# Shaping a nanobody against a DUF3368 protein

A helical tyrosine, side by side with a phenylalanine, was the most distinctive residue of the site examined here, on a DUF3368 domain-containing protein from Aequorivita.

Target sequence: MDNTIISDTSCLISLDKLGMLHLLKEFYKEITITPEVSLEWGKSVPNWIVETKAQNTKLQSKLESKLGKGEASSIVLALELQPSIVIIDEAKGRKIAKTYNLEIIGTLGILILAFKNGYLDDLENTLLQLKSNGFRVSDILLQKVIDSSKPK

Starting nanobody: QVQLVESGGGSVQAGGSLRLSCAASGNTSSIYAMGWFRQAPGKEREGVAALLVAIGDTYYADSVKGRFTVSLDNAKNTVYLQMNSLKPEDTALYYCAAAKRVDLRRLFSPSGYDYWGQGTQVTVSA

Backbone model:
Amino acid sequence: MDNTIISDTSCLISLDKLGMLHLLKEFYKEITITPEVSLEWGKSVPNWIVETKAQNTKLQSKLESKLGKGEASSIVLALELQPSIVIIDEAKGRKIAKTYNLEIIGTLGILILAFKNGYLDDLENTLLQLKSNGFRVSDILLQKVIDSSKPK
Amino acid sequence: QVQLVESGGGSVQAGGSLRLSCAASGNTSSIYAMGWFRQAPGKEREGVAALLVAIGDTYYADSVKGRFTVSLDNAKNTVYLQMNSLKPEDTALYYCAAAKRVDLRRLFSPSGYDYWGQGTQVTVSA
């Protein structure tokens, strides 16, 4: 049974700034976002990104007290569309998703997988650009990822 | 090119624990994901747990969350499945699988994996 891949806004913005949004199409053919994520992103949605509204508005409103609308709606939609994986980066959002037993991955993980699968040639430069574009990641984690990507 | 050999199966009473091992050999540097699957008689093979080798993230089917843990020993090229609080419905032939490419959509689908072990039997008695 295939997982539905649901993306929060952060990954879309980050990959778009890198000129690498196509990686999501190449890996997954189709990903799903909520109308809230679409609004936060503010760009025309490519035809391979499916927009789906979460139905549990009570839970979504509860989560919006702690999270942005994109994150809250993405978590609720992931609960509705299981099996699913949520692409989500913000620490509080990731923690809350885990308390609901959702499976998650971050933008960093997407880029590492793209590199390991041959879709990305220069992980180190890409990660440095990601950080310079404003993606929040600790220098320690970033260096650990870069070091783990080098030939042994 | 890649060979997978499972071990650690056996019989245990409900509530008990088992640890399965999957030793990988051959061109293991090409492996990006490892998965555990199971098949009970008369049922389809179903995904149980998966691990993304490069980033260490782990994923679990709802039926085993909180009870099973997958882990990797890079030095030994061995993936483990720690199974706790076992139930009779966990009785199945358990397979290790490996993928050359990672497909997050197919982490729990047999079609997402390129290499398979022979399986090890787990039997949980009431």

Every structure and outcome below was predicted in silico, and none was measured. Each design made one nanobody substitution in the parent sequence, the best found up to that point. Residues are numbered sequentially along each chain, without an antibody numbering scheme.

## 1. Asp103 in CDR3

The first design had glutamine in place of Asp103, whose partners were unknown because the starting nanobody had no reliable placement on the target. It scored below the parent sequence and was discarded. Its own placement was also uncertain, so contacts could not explain the loss.

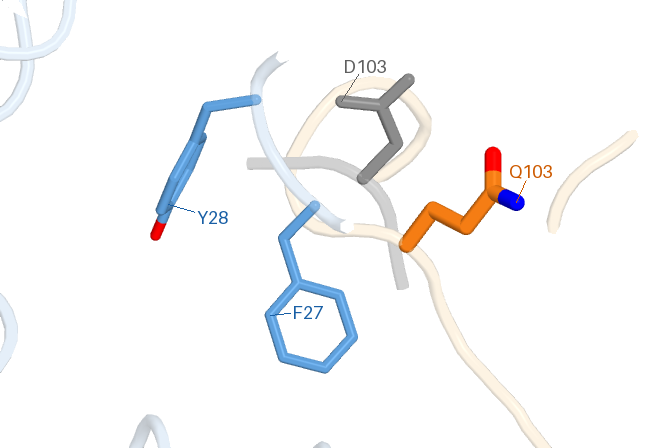
Glutamine (orange) in place of Asp103 (gray), with the target's Phe27 and Tyr28 (blue). In every panel, a dashed line is a polar contact in that particular model; a bond that most other predictions lack is treated as absent in the text.

## 2. Leu104 in CDR3

Arginine in place of Leu104 introduced a charge where no contacts could yet be assigned. Predicted binding was essentially unchanged, and leucine stayed. With neither complex well defined, the tie revealed little about this position.

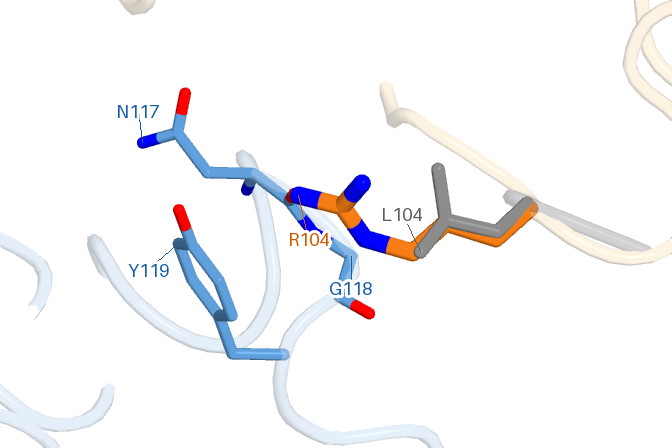
Arginine in place of Leu104 by the target's Asn117, Gly118 and Tyr119, with the old binder overlaid on the new pose.

## 3. Arg105 in CDR3

Asparagine in place of Arg105 shortened and neutralized a side chain with no established partners. The design was inferior by the score and was dropped. No dependable structure emerged to show why.

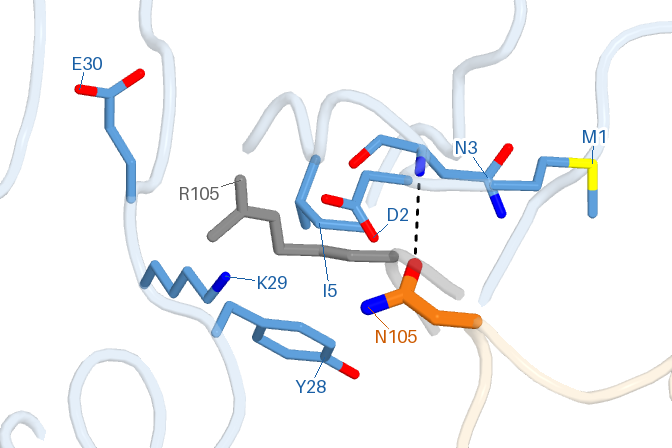
Asparagine in place of Arg105, near the target's Asp2, Asn3, Ile5 and Tyr28.

## 4. Arg106 in CDR3

Next came tyrosine in place of Arg106, whose contacts were likewise undefined. The substitution was predicted to be tolerated, but brought no gain and was not kept. The binding mode remained unresolved.

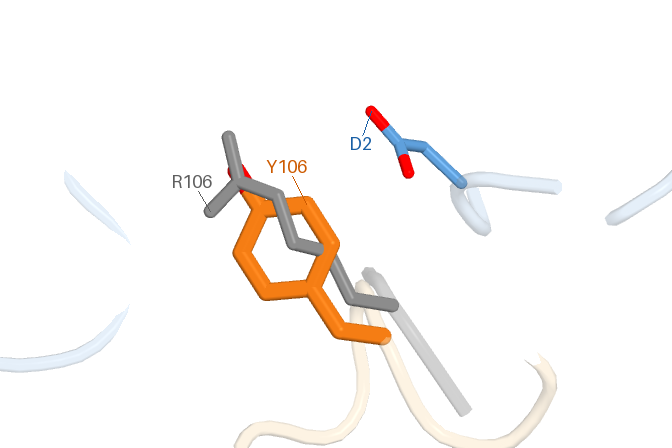
Tyrosine in place of Arg106, with the target's Asp2.

## 5. Arg101 in CDR3

Threonine in place of Arg101 removed another long, charged side chain of unknown role. The design scored about level with the parent sequence, which was retained. Again, there were no trustworthy contacts to interpret.

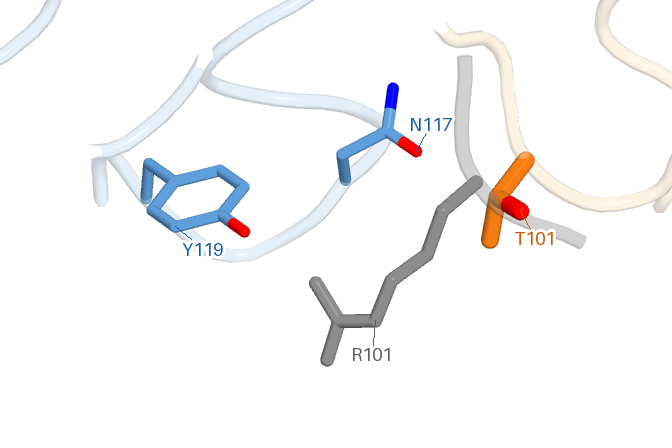
Threonine in place of Arg101, near the target's Asn117 and Tyr119.

## 6. Ile55 in CDR2

Leucine in place of Ile55, another residue without assigned partners, moved a branch one carbon farther from the backbone. The result was a large predicted gain, and this became the parent sequence.

The nanobody now had a well-defined placement, with Leu55 against the target's helical Leu108 and Ile112. Both isomers are hydrophobic, so leucine's shape probably suited this nonpolar surface better.

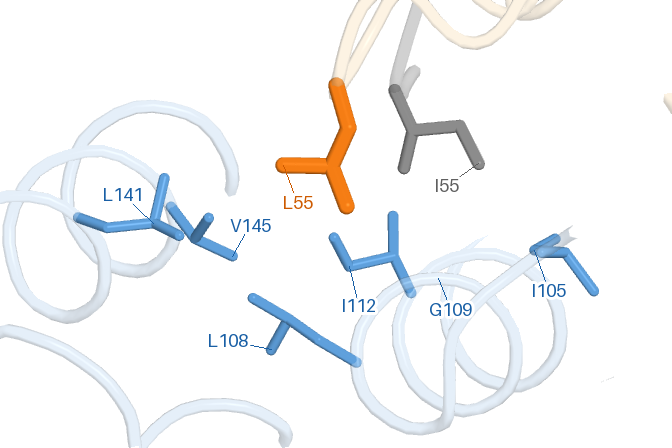
Leucine in place of Ile55, among the target's Leu108, Ile112, Leu141 and Val145.

## 7. Asp57 in CDR2

This design carried glutamate in place of Asp57, which only grazed the target's Arg94, Ile104 and Ile105. Predicted binding was much weaker, so aspartate stayed.

The complex became uncertain again. Since the charge was preserved, the extra length may have been the problem. Evidently a light contact did not mean a freely changeable position.

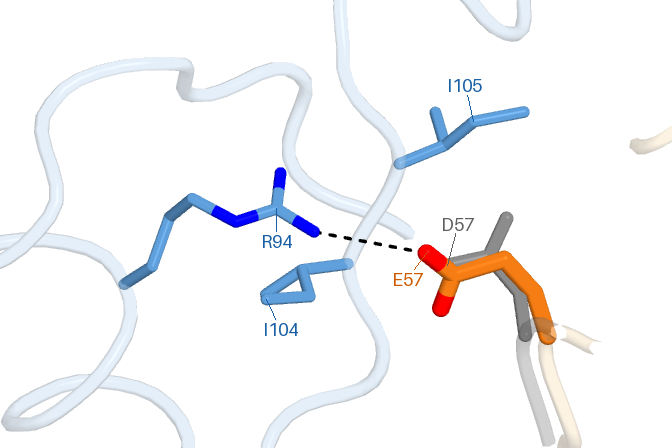
Glutamate in place of Asp57, beside the target's Arg94, Ile104 and Ile105.

## 8. Arg105 in CDR3

Asparagine in place of Arg105 was tried on the Leu55 parent sequence. Here the arginine lay against the target's Asp2, Ile5 and Tyr28, paired backbone to backbone with Asn3, and hydrogen-bonded to the Tyr28 backbone. The design scored far below its parent and was rejected.

It could no longer be placed reliably. Asparagine probably lacked the reach to span these partners.

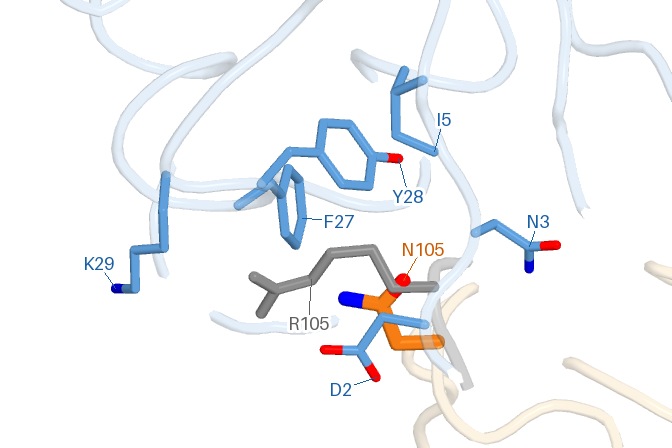
Asparagine in place of Arg105, with the target's Asp2, Asn3, Ile5, Phe27 and Tyr28.

## 9. Val102 in CDR3

Proline in place of Val102 altered a residue that merely brushed the target's Phe27 and Asn117. The design was far superior by the score and became the parent sequence.

Pro102 rested on the target's Leu113, and its backbone hydrogen-bonded to Asn117. Nearby, nanobody Asp103 gained contact with the target's Phe27, Leu104 reached Ile5, and Arg105 added a hydrogen bond to the Phe27 backbone. Proline restricts backbone rotation, so it may have held the loop in a shape that fitted the site.

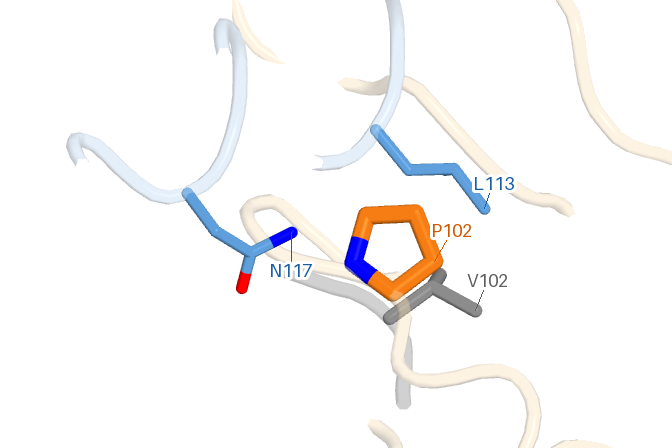
Proline in place of Val102, by the target's Leu113 and Asn117.

## 10. Arg105 in CDR3

Asparagine in place of Arg105 was then tested with Pro102 present. The arginine had its earlier contacts plus the bond to the target's Phe27 backbone. A large predicted loss followed, and arginine remained.

Asn105 touched the target's Asp2 and hydrogen-bonded to the Asn3 backbone, but missed Ile5, Phe27 and Tyr28. Nanobody Asp103 also left Phe27. This supported the inference that asparagine was too short.

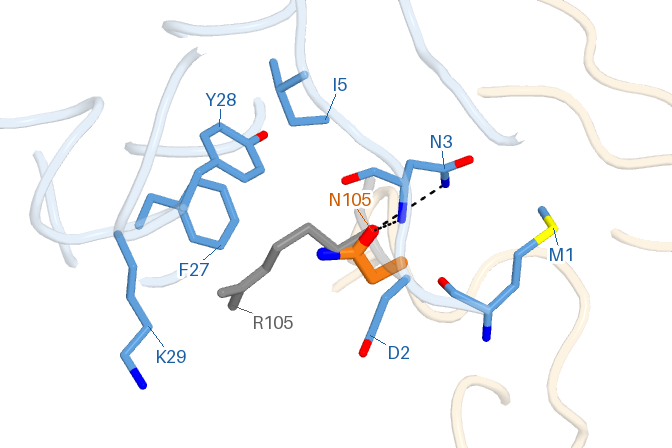
Asparagine in place of Arg105 in the Pro102 background, near the target's Asp2, Asn3, Phe27 and Tyr28.

## 11. Asp57 in CDR2

Tryptophan in place of Asp57 put a bulky ring where aspartate lightly touched the target's Arg94 and Ile105. The substitution was predicted to be severely damaging and was discarded.

No credible placement survived. As with glutamate, a larger side chain may not have fitted, and this one also removed the charge.

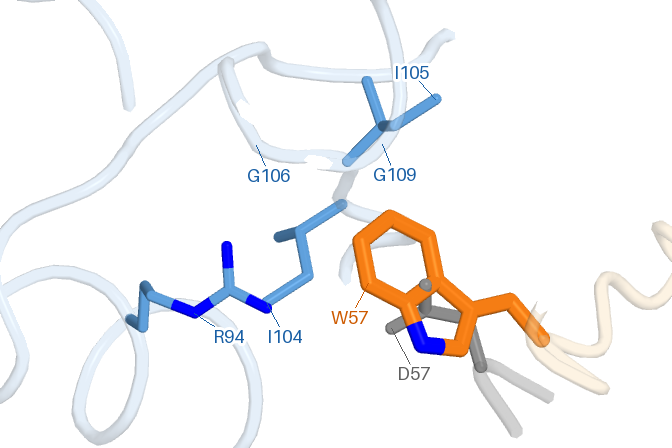
Tryptophan in place of Asp57, near the target's Arg94, Ile104, Ile105 and Gly109.

## 12. Tyr32 in CDR1

This design had valine in place of Tyr32, which both leaned on the target's Lys116 and hydrogen-bonded to it. Predicted binding was much stronger, and valine was carried forward.

Val32 still touched Lys116, without the hydrogen bond. Nanobody Arg106 gained contact with the target's Asp2, while Pro102 lost Leu113 and Leu104 lost Ile5. The smaller residue may have let the nanobody settle differently, but these mixed changes did not clearly explain the gain.

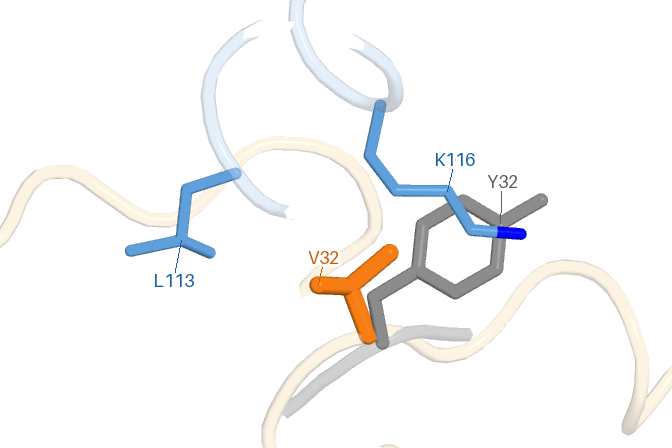
Valine in place of Tyr32, with the target's Leu113 and Lys116.

## 13. Arg105 in CDR3

Tyrosine in place of Arg105 offered a ring where arginine met the target's Asp2, Ile5 and Tyr28 and bonded to the backbones of Asn3, Phe27 and Tyr28. The design was far inferior by the score and was not kept.

Tyr105 preserved the packing and the Tyr28 bond, and added a bond to the target's Glu30 backbone, while nanobody Leu104 regained Ile5. However, the Asn3 and Phe27 bonds disappeared, as did nanobody Arg106's contact and salt bridge with Asp2. Reach alone seemed insufficient: arginine's flexible chain and charged, hydrogen-donating tip probably mattered too.

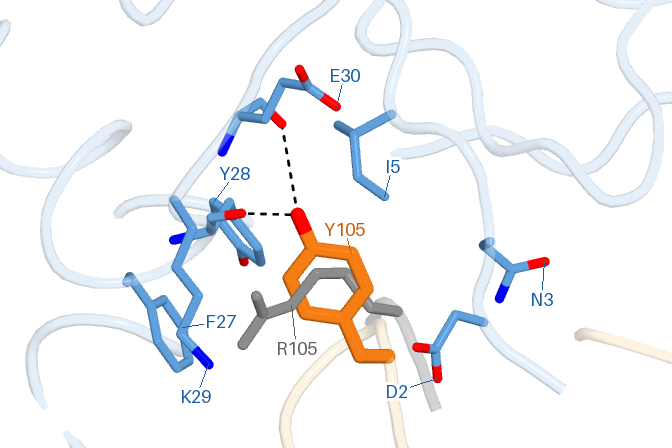
Tyrosine in place of Arg105, among the target's Asp2, Ile5, Tyr28 and Glu30.

## 14. Tyr59 in CDR2

Aspartate in place of Tyr59 removed a ring that lay across the target's Ile85 and Glu103, from a residue hydrogen-bonded to the Ile104 backbone. The predicted loss was large, and tyrosine stayed.

The variant's position on the target was uncertain. Aspartate probably could not cover the isoleucine, and its charge may have been repelled by Glu103.

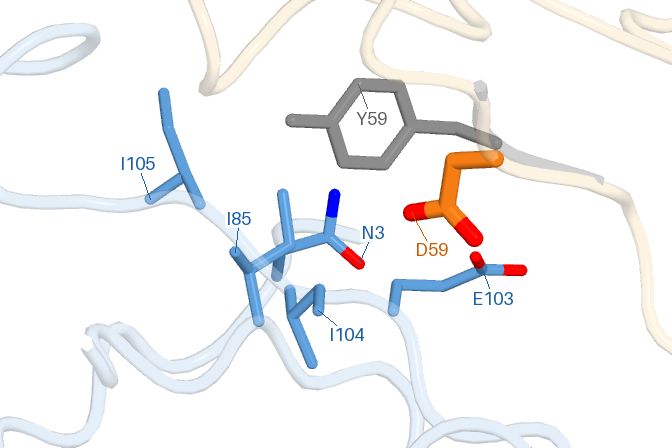
Aspartate in place of Tyr59 near the target's Ile85, Glu103 and Ile104, with the variant overlaid on the earlier design's pose.

## 15. Asp57 in CDR2

Threonine in place of Asp57 changed a residue that by now formed a salt bridge with the target's Arg94. The design scored far below the parent sequence and was set aside.

Thr57 only skimmed the target's Ile104, and nanobody Arg105 lost its bond to the Phe27 backbone. Together with glutamate and tryptophan, this suggested that the position needed both small size and negative charge.

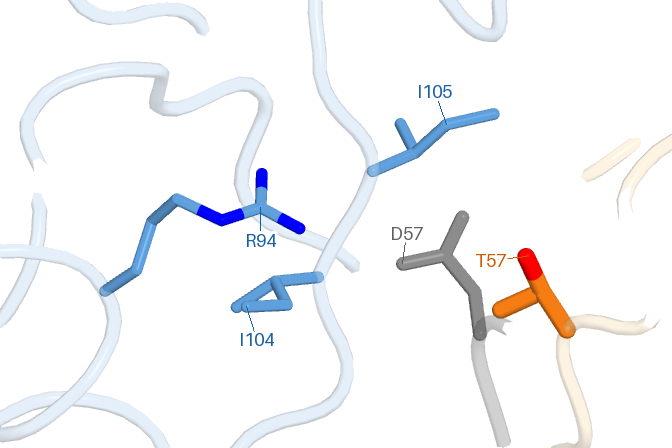
Threonine in place of Asp57, beside the target's Arg94, Ile104 and Ile105.

## 16. Leu52 in CDR2

Tyrosine in place of Leu52 enlarged a side chain that sat against the target's Leu113. The substitution was predicted to be strongly damaging, so leucine was retained.

Tyr52 touched both Leu113 and Ile105, and nanobody Leu104 and Arg105 picked up the target's Phe27 and Lys29, respectively. Yet Pro102 lost its backbone bond to Asn117, and Leu104 lost both its backbone bond to Asn3 and its contact with Ile85. The ring probably nudged CDR3 out of position.

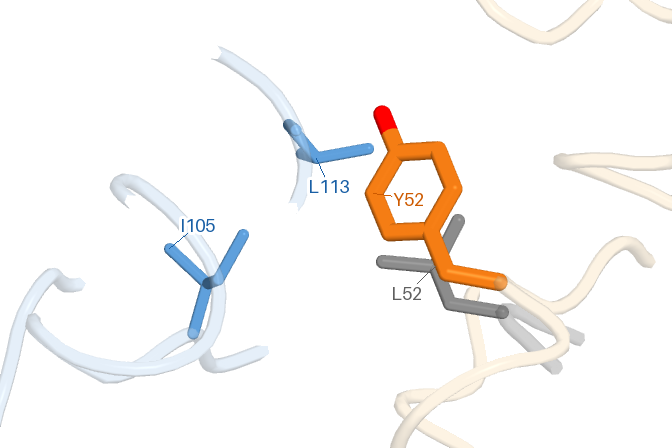
Tyrosine in place of Leu52, with the target's Ile105 and Leu113.

## What this target wants from a binder

The best design was design 12, which combined Leu55, Pro102 and Val32. It scored far above the start and had a confidently modelled interface.

Final nanobody: QVQLVESGGGSVQAGGSLRLSCAASGNTSSIVAMGWFRQAPGKEREGVAALLVALGDTYYADSVKGRFTVSLDNAKNTVYLQMNSLKPEDTALYYCAAAKRPDLRRLFSPSGYDYWGQGTQVTVSA

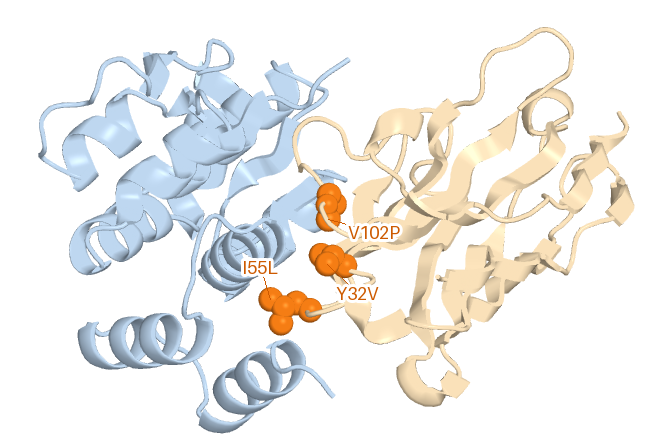
The final complex, with the target pale blue, the nanobody pale orange and the side chains that differ from the start as orange spheres.

In CDR2, the predictions favored leucines at 52 and 55 against the target's hydrophobic helix, around Leu108, Ile112 and Leu113. They also favored a short acid at 57 facing Arg94, and tyrosine at 59 over Ile85 and Glu103. In CDR1, compact valine at 32 was preferred to tyrosine beside the target's Lys116.

In CDR3, they favored proline at 102 by the target's Asn117, and arginine at 105 spanning the N-terminal residues and Tyr28. Nanobody Leu104 nestled among the target's Tyr28, Ile85, Ile105 and Leu113, while Arg101 met Asn117, Asp103 met Phe27 and Arg106 paired with Asp2. Those positions were varied only before a reliable complex existed, so their preferences remained uncertain. Nanobody Ala54, against the target's Ile112, and framework Tyr60 and Lys65, bonded to its Glu103, went untested.

The predictions argued against a ring at 52, a larger or uncharged residue at 57, an acid at 59, and asparagine or tyrosine at 105. They also gave reason to avoid added packing that comes at the cost of CDR3's backbone hydrogen bonds.